# Reading an antibody interface on a DUF433 protein

The target is a DUF433 domain-containing protein from unclassified Acidobacteriota, possibly just one domain of it. The site spans helices, short strands and neighbouring loops, mixing hydrophobic and charged side chains.

Target: MSQATTTVPLSTDEAGVLRVAGTRVSLDSVIYAFLEGATPEEIAQAFPTLDLAAIYSVLGYYLQNRAEVEQYLEQRKVEREELRKEIESRFNPQGLRERLLARKNI

Starting antibody Fv: VH: EVQLVQSGAEVKKPGESLRISCKGSGYLLTFYPIEWVRQMPGKGLEWMGDILLVNSVTNYSPSFQGHVTISADKSISTAYLQWSSLKASDTAMYYCARWDGRSFSPNAYWGQGTLVTVSS VL: DIVMTQTPLSLPVTPGEPASISCKSSQSLFYSDYGYYALTWYLQKPGQSPQLLIYWASNRASGVPDRFSGSGSGTDFTLKISRVEAEDVGVYYCQNLRTLTRTFGQGTKLEIK

This is the structural model for those sequences.
Amino acid sequence: MSQATTTVPLSTDEAGVLRVAGTRVSLDSVIYAFLEGATPEEIAQAFPTLDLAAIYSVLGYYLQNRAEVEQYLEQRKVEREELRKEIESRFNPQGLRERLLARKNI
Amino acid sequence: EVQLVQSGAEVKKPGESLRISCKGSGYLLTFYPIEWVRQMPGKGLEWMGDILLVNSVTNYSPSFQGHVTISADKSISTAYLQWSSLKASDTAMYYCARWDGRSFSPNAYWGQGTLVTVSS
Amino acid sequence: DIVMTQTPLSLPVTPGEPASISCKSSQSLFYSDYGYYALTWYLQKPGQSPQLLIYWASNRASGVPDRFSGSGSGTDFTLKISRVEAEDVGVYYCQNLRTLTRTFGQGTKLEIK
Repeated sequence: MSQATTTVPLSTDEAGVLRVAGTRVSLDSVIYAFLEGATPEEIAQAFPTLDLAAIYSVLGYYLQNRAEVEQYLEQRKVEREELRKEIESRFNPQGLRERLLARKNI
Repeated sequence: EVQLVQSGAEVKKPGESLRISCKGSGYLLTFYPIEWVRQMPGKGLEWMGDILLVNSVTNYSPSFQGHVTISADKSISTAYLQWSSLKASDTAMYYCARWDGRSFSPNAYWGQGTLVTVSS
Repeated sequence: DIVMTQTPLSLPVTPGEPASISCKSSQSLFYSDYGYYALTWYLQKPGQSPQLLIYWASNRASGVPDRFSGSGSGTDFTLKISRVEAEDVGVYYCQNLRTLTRTFGQGTKLEIK
């Protein structure tokens, strides 16, 4: 039986991303929806795999730990941008197009 | 700067209990898991499981589920690996490792290892 | 669980020559959310902790010399060393990061002959 203290319902997926309450919904998605003005009830409608208790728990944790959570979210933005740039540098659409056109000219 | 410092070598007898530790420091420690890896003498690396310090949520390799306990104390940034009853086959080097969330580098940081020797 | 199979298990190499290590997974390591393969390479030098070499199949970790390169897709991955140096001696491991159980390959011991 769980416990006198409520723990924030987060777990790390295989890629290191924090997910909510055993679902595939990211912490990012819940916090950004809240910051854009969505109520917990509206968030539950947007992410039907989450129950309302999980959403309130995550938002409560966020409001008590804003600096730490926002720092995590900022690092996530940096990580996603770095990954995007890396993929683009290896699979440059311009370079690929040029190589394909060169083959046709043979 | 992220750093993982493990507790010292242990010499134990079969049937004794043991808890070894991995103390972390640095950026976003509570939001990225600390993993445990076993290396038996002369053998390769085996992933044992991990723990997320923010809420002590764990994942275990099926091979280690029920044989060890992974726990944490967030207030001192420490993860633990624990046996209730050691066996001679638990003799191994045990490493902890952690992701670098700043560069998305899985297991970029490794502790120095803890040698556990279990002999009668 | 995903089984990771490395070949060869032992790799004697003459200094200055290239080396190639294969790692095969029992299932695809493709991570569609990010468009990469969740395969990591480590080097464990004698008497040391493992160190990260390559992540996402082909990205060199900070401080790793450019003679190391990773490649592959699906279930087949390769680590190459263009010119082996004495300091490259040790055991090389691949690791699956596609699943929560993050299995390692058996290791490839690289030795200078």

All structures and outcomes here are model predictions; nothing has been measured. Residues marked heavy or light are the antibody's, numbered sequentially along each chain; unmarked ones are the target's. Each mutant is compared with the parent, the best design so far.

## Heavy T30I

Problem: Heavy Thr30, in CDR-H1, hydrogen-bonds to Glu68. What does isoleucine do?

Solution: The mutant is predicted to bind far worse, with no reliable pose. A larger, nonpolar group may sit poorly beside the carboxylate.

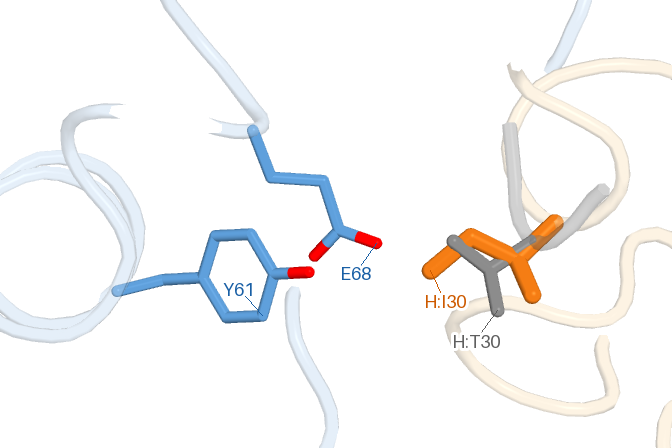
Heavy T30I near Tyr61 and Glu68, with the old side chain gray, the new orange and target residues blue. Each close-up shows one of several predicted models, with close polar atoms joined by dashes; the text goes by what most predictions agree on, which may be fewer bonds.

## Light Y36R

Problem: Light Tyr36, in CDR-L1, rests on Leu83. How does arginine compare?

Solution: Predicted binding hardly changes, so the parent stays. Arginine keeps the Leu83 contact and pairs with Glu86, but repulsion from nearby Arg90 may cancel the gain.

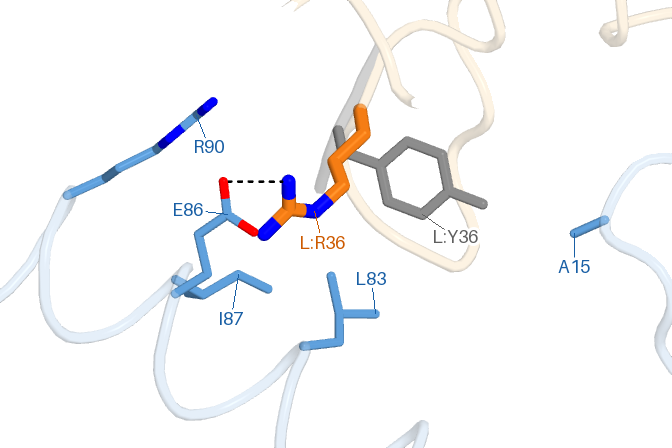
Light Y36R with Leu83, Glu86 and Arg90.

## Light Y34G

Problem: Light Tyr34 lies against Ala15 and Leu83. What happens without its side chain?

Solution: Binding is predicted to worsen. Glycine only grazes Leu83, suggesting that the ring usefully fills the space between loop and helix.

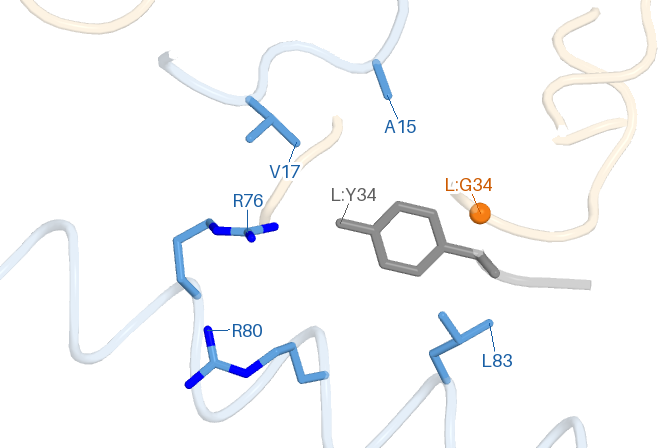
Light Y34G with Ala15 and Leu83.

## Heavy Y27W, N55G, F104W and light L97Q

Problem: Heavy Tyr27 contacts Gln71 and Gln75, heavy Asn55 hydrogen-bonds to the backbone of Val8 and Leu10, and heavy Phe104 meets Ala15 and Glu79. Light Leu97 brushes Glu14. What if all four change?

Solution: By the model, binding is far less likely, and the pose is uncertain. Glycine cannot replace asparagine's side-chain bonds, but no single mutation can be blamed.

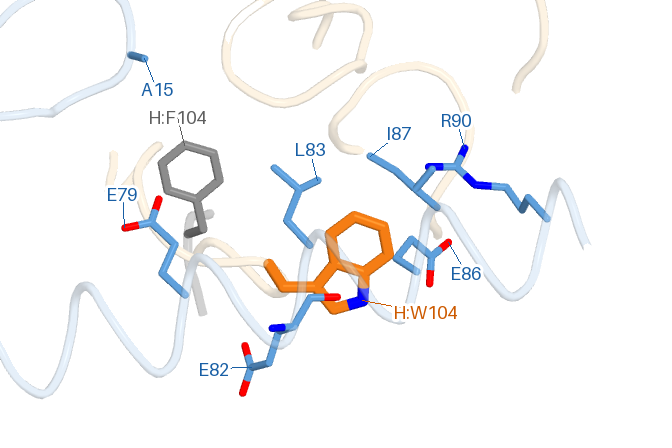
Heavy F104W overlaid on the parent's pose, near Ala15 and Glu79.

## Heavy L28Y

Problem: Heavy Leu28 nestles against Gln71, Tyr72 and Gln75. How does tyrosine fare?

Solution: It is predicted to bind much worse, without a dependable pose. The ring may be too bulky against this helix.

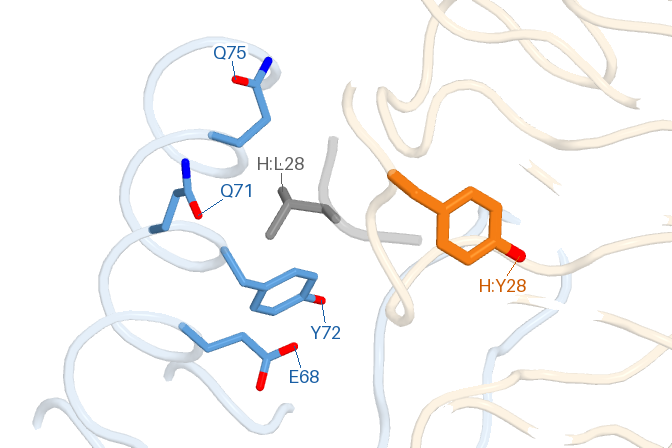
Heavy L28Y overlaid on the parent's pose, with Gln71, Tyr72 and Gln75.

## Heavy R102S

Problem: Heavy Arg102, in CDR-H3, lies along Gln75 and hydrogen-bonds to it through its own backbone. What does serine change?

Solution: The model makes this mutant less likely to bind. Serine scarcely reaches Gln75 or Glu79, so length or positive charge probably helps here.

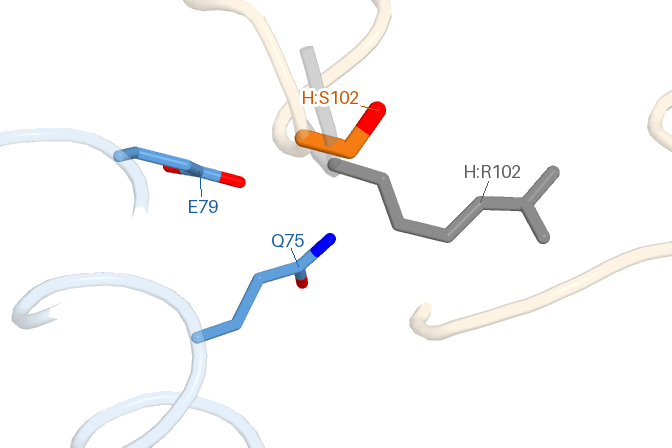
Heavy R102S with Gln75 and Glu79.

## Heavy F31E

Problem: Heavy Phe31 sits among Leu18, Tyr61, Glu68, Val69 and Tyr72. What follows from glutamate?

Solution: Predicted binding is far worse, and no convincing pose emerges. Burying an acid in a largely hydrophobic pocket beside Glu68 is probably costly.

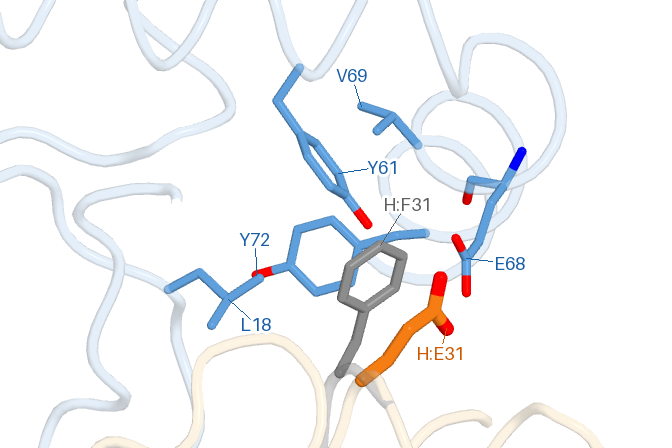
Heavy F31E overlaid on the parent's pose, with Leu18, Tyr61, Glu68, Val69 and Tyr72.

## Heavy L28G

Problem: What if heavy Leu28, against Gln71, Tyr72 and Gln75, shrinks to glycine?

Solution: The mutant is much less likely to bind, by the model, which cannot place it reliably. With tyrosine also losing, the position seems to need a close fit.

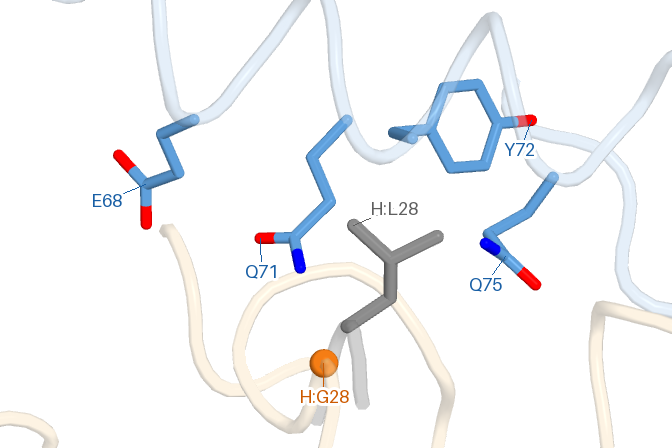
Heavy L28G with Gln71, Tyr72 and Gln75.

## Heavy F31I, R102K and light Y31W, Y34R

Problem: Heavy Phe31 fills its pocket and heavy Arg102 meets Gln75. Light Tyr31 touches Glu14 and Ala15; light Tyr34 touches Ala15 and Leu83. How do these replacements combine?

Solution: They are predicted to bind far worse, with the pose unresolved. Losing the rings at heavy 31 and light 34 may contribute, though neither effect is isolated.

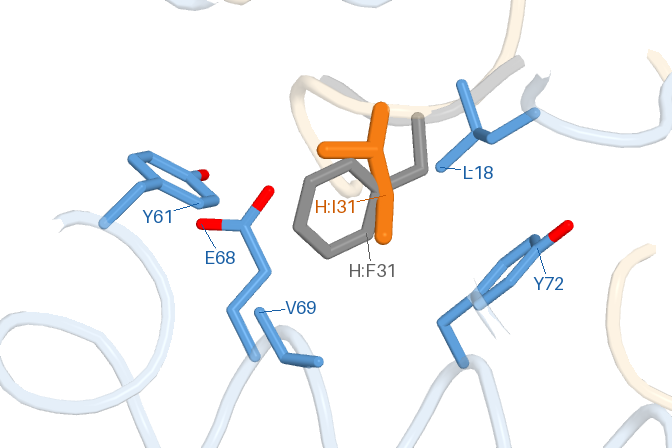
Heavy F31I with Leu18, Tyr61, Val69 and Tyr72.

## Heavy W99I, R102K and light Y31D, L100R

Problem: Heavy Trp99 covers Ala15 and Gly16, and heavy Arg102 meets Gln75. Light Tyr31 and light Leu100 both contact Glu14. What does this set do?

Solution: Binding becomes far less likely in the model, with no trustworthy pose. Stripping rings from this target loop and adding an acid near Glu14 are possible causes.

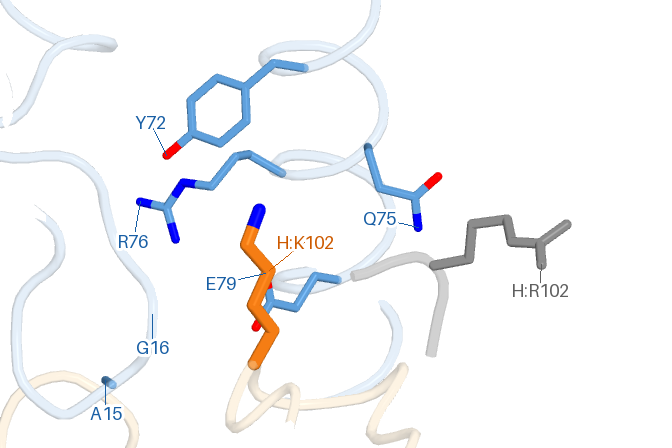
Heavy R102K overlaid on the parent's pose, near Gln75 and Glu79.

## Heavy V54L, F104R and light Y36R, L97G

Problem: Heavy Val54 touches Tyr61, heavy Phe104 meets Ala15 and Glu79, light Tyr36 rests on Leu83, and light Leu97 brushes Glu14. What comes of changing them together?

Solution: This mutant is predicted to bind better and becomes the parent. Heavy Leu54 reaches Leu10 as well as Tyr61, while heavy Arg104 and light Arg36 form salt bridges with Glu79 and Glu86. Light Gly97 remains marginal.

Matching the acidic helix plausibly helps, but credit belongs to the set: light Y36R alone was neutral. The heavy Thr30 bond to Glu68 disappears, so it is evidently not essential.

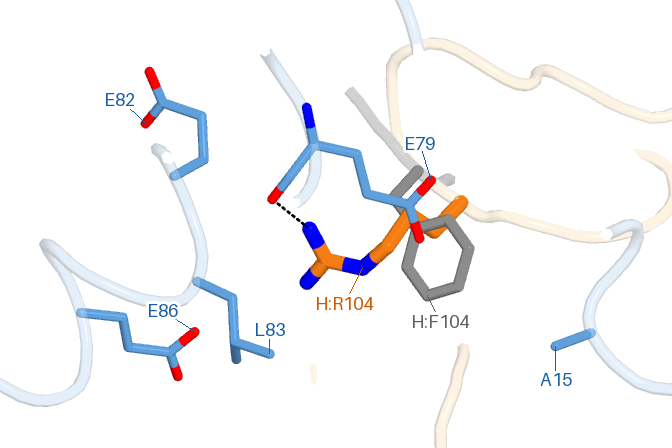
Heavy F104R with Ala15, Glu79 and Glu82.

## Light N59K

Problem: Light Asn59, in CDR-L2, initially bonded to Glu86 and Arg90 but has no stable contact in this parent. What does lysine do?

Solution: The model makes binding more likely, and the mutation is kept. Lysine forms a salt bridge with Glu86, probably thanks to its reach and positive charge.

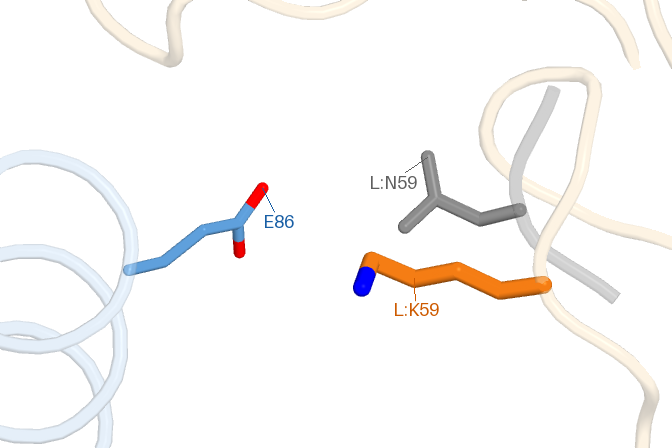
Light N59K with Glu86.

## Light G35E

Problem: Light Gly35 only skims Arg90. What is the effect of glutamate?

Solution: The mutant is predicted to bind better and takes over as parent. Glutamate leans on Ile87 and engages Arg90 through a salt bridge and a backbone hydrogen bond. An acid likely suits this spot because the helix turns basic here.

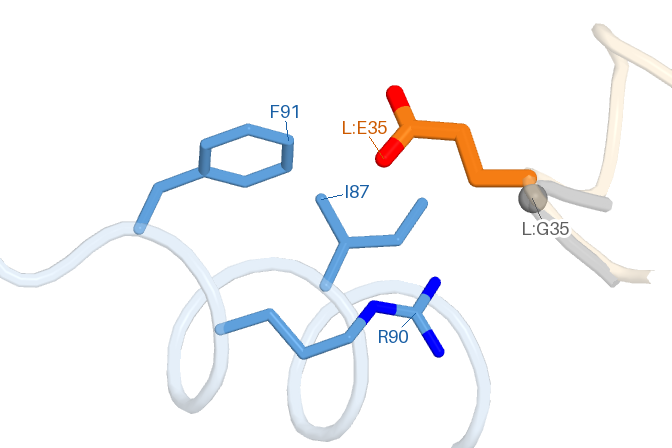
Light G35E with Ile87, Arg90 and Phe91.

## Heavy F31L, G101A and light W56Y, L100Y

Problem: Heavy Phe31 contacts Leu18, Glu68, Val69 and Tyr72, and light Leu100 contacts Glu14. Heavy Gly101 grazes Gln75 and Glu79; light Trp56 grazes Ala15. How do these swaps fare?

Solution: Predicted binding is much worse. Heavy Leu31 misses Val69, light Tyr100 only brushes Glu14, and the other two remain peripheral. An underfilled pocket could contribute, but the causes cannot be separated.

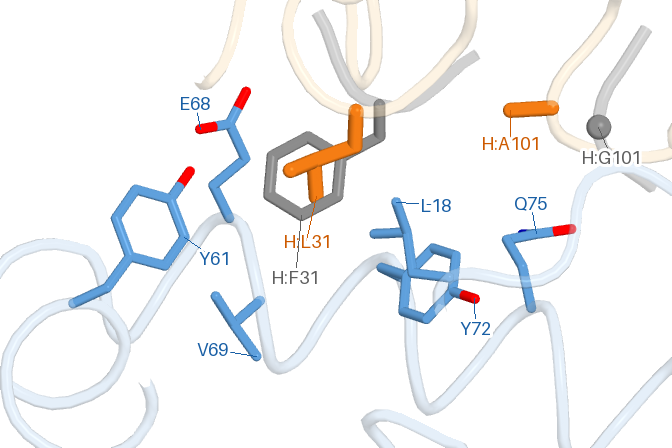
Heavy F31L and G101A with Leu18, Val69, Tyr72 and Gln75.

## Heavy T30I, V57E and light E35G, R36Y

Problem: Heavy Thr30 now just skims Glu68, and heavy Val57 skims Leu10 and Ser11. Light Glu35 pairs with Arg90, light Arg36 with Glu86. What happens when the heavy residues change and the light ones revert?

Solution: The mutant is far less likely to bind, by the model. Heavy Glu57 hydrogen-bonds to Ser11 and light Tyr36 regains Leu83, but both salt bridges vanish. That loss may matter, as may heavy T30I, which did badly alone.

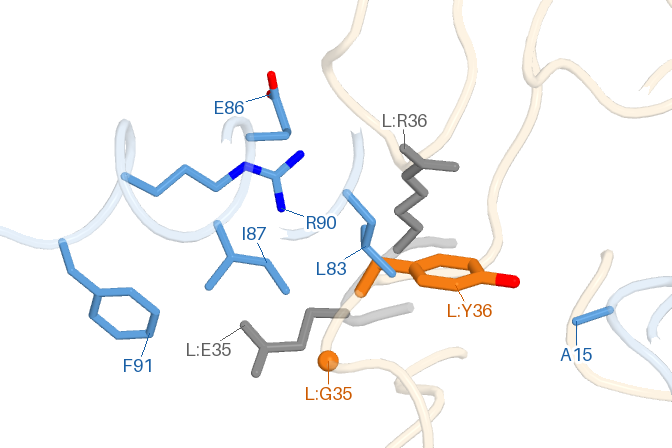
Light E35G and R36Y with Leu83, Glu86, Ile87 and Arg90.

## Heavy L28I

Problem: Heavy Leu28 now lies against Glu68, Gln71 and Tyr72. How does its isomer compare?

Solution: It is predicted to bind worse. Isoleucine retains only Gln71, suggesting that branching nearer the backbone spoils the fit.

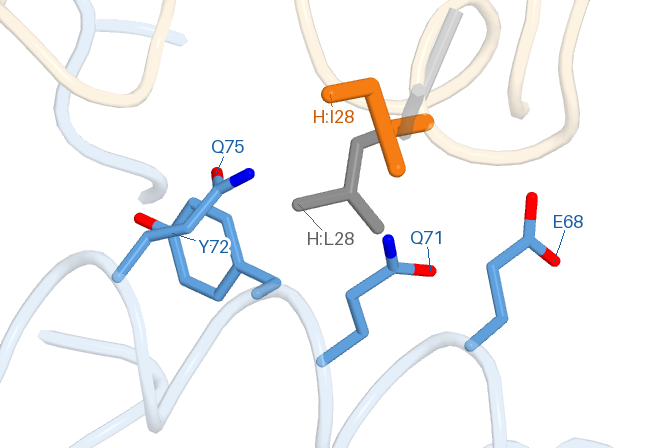
Heavy L28I with Glu68, Gln71 and Tyr72.

## Heavy R102K

Problem: Heavy Arg102 contacts Gln75 and now pairs with Glu82. What does lysine alone do?

Solution: Predicted binding is about the same, and the parent stays. Lysine loses the salt bridge and hardly meets Gln75, so the contacts do not explain the tolerance. Unlike serine, it remains long and positive.

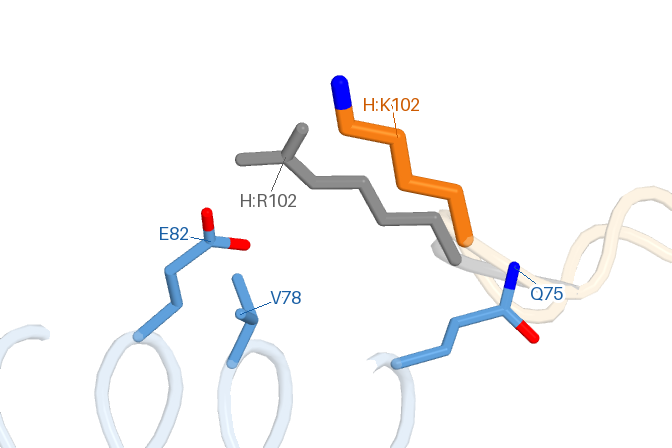
Heavy R102K with Gln75, Val78 and Glu82.

## What the target wants

The best design carries heavy V54L and F104R with light G35E, Y36R, N59K and L97G. It is predicted to bind far better than the start, with a confidently modelled interface.

Final design: VH: EVQLVQSGAEVKKPGESLRISCKGSGYLLTFYPIEWVRQMPGKGLEWMGDILLLNSVTNYSPSFQGHVTISADKSISTAYLQWSSLKASDTAMYYCARWDGRSRSPNAYWGQGTLVTVSS VL: DIVMTQTPLSLPVTPGEPASISCKSSQSLFYSDYERYALTWYLQKPGQSPQLLIYWASKRASGVPDRFSGSGSGTDFTLKISRVEAEDVGVYYCQNGRTLTRTFGQGTKLEIK

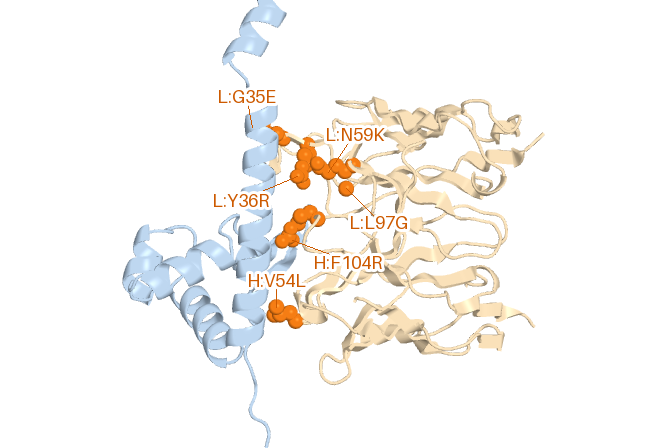
The final complex, with the target pale blue, the antibody pale orange and changed side chains as orange spheres.

The predictions favor close hydrophobic fit in CDR-H1: leucine at heavy 28 against the helix, and phenylalanine at heavy 31 among Leu18, Val69 and Tyr72. Light Tyr34 is favored over Ala15 and Leu83. Heavy Leu54, Asn55 and Trp99 and light Tyr31 hold the target's strands and loops, though none is tested alone.

Along the charged helix, the predictions favor opposite charges: positive side chains at heavy 104 for Glu79 and at light 36 and 59 for Glu86, with glutamate at light 35 for Arg90. Single mutations support light 59 and 35 most directly. Heavy 102 accepts arginine or lysine.

They argue against isoleucine at heavy 30, an acid at heavy 31, resizing or rebranching heavy 28, and cutting back light 34 or heavy 102.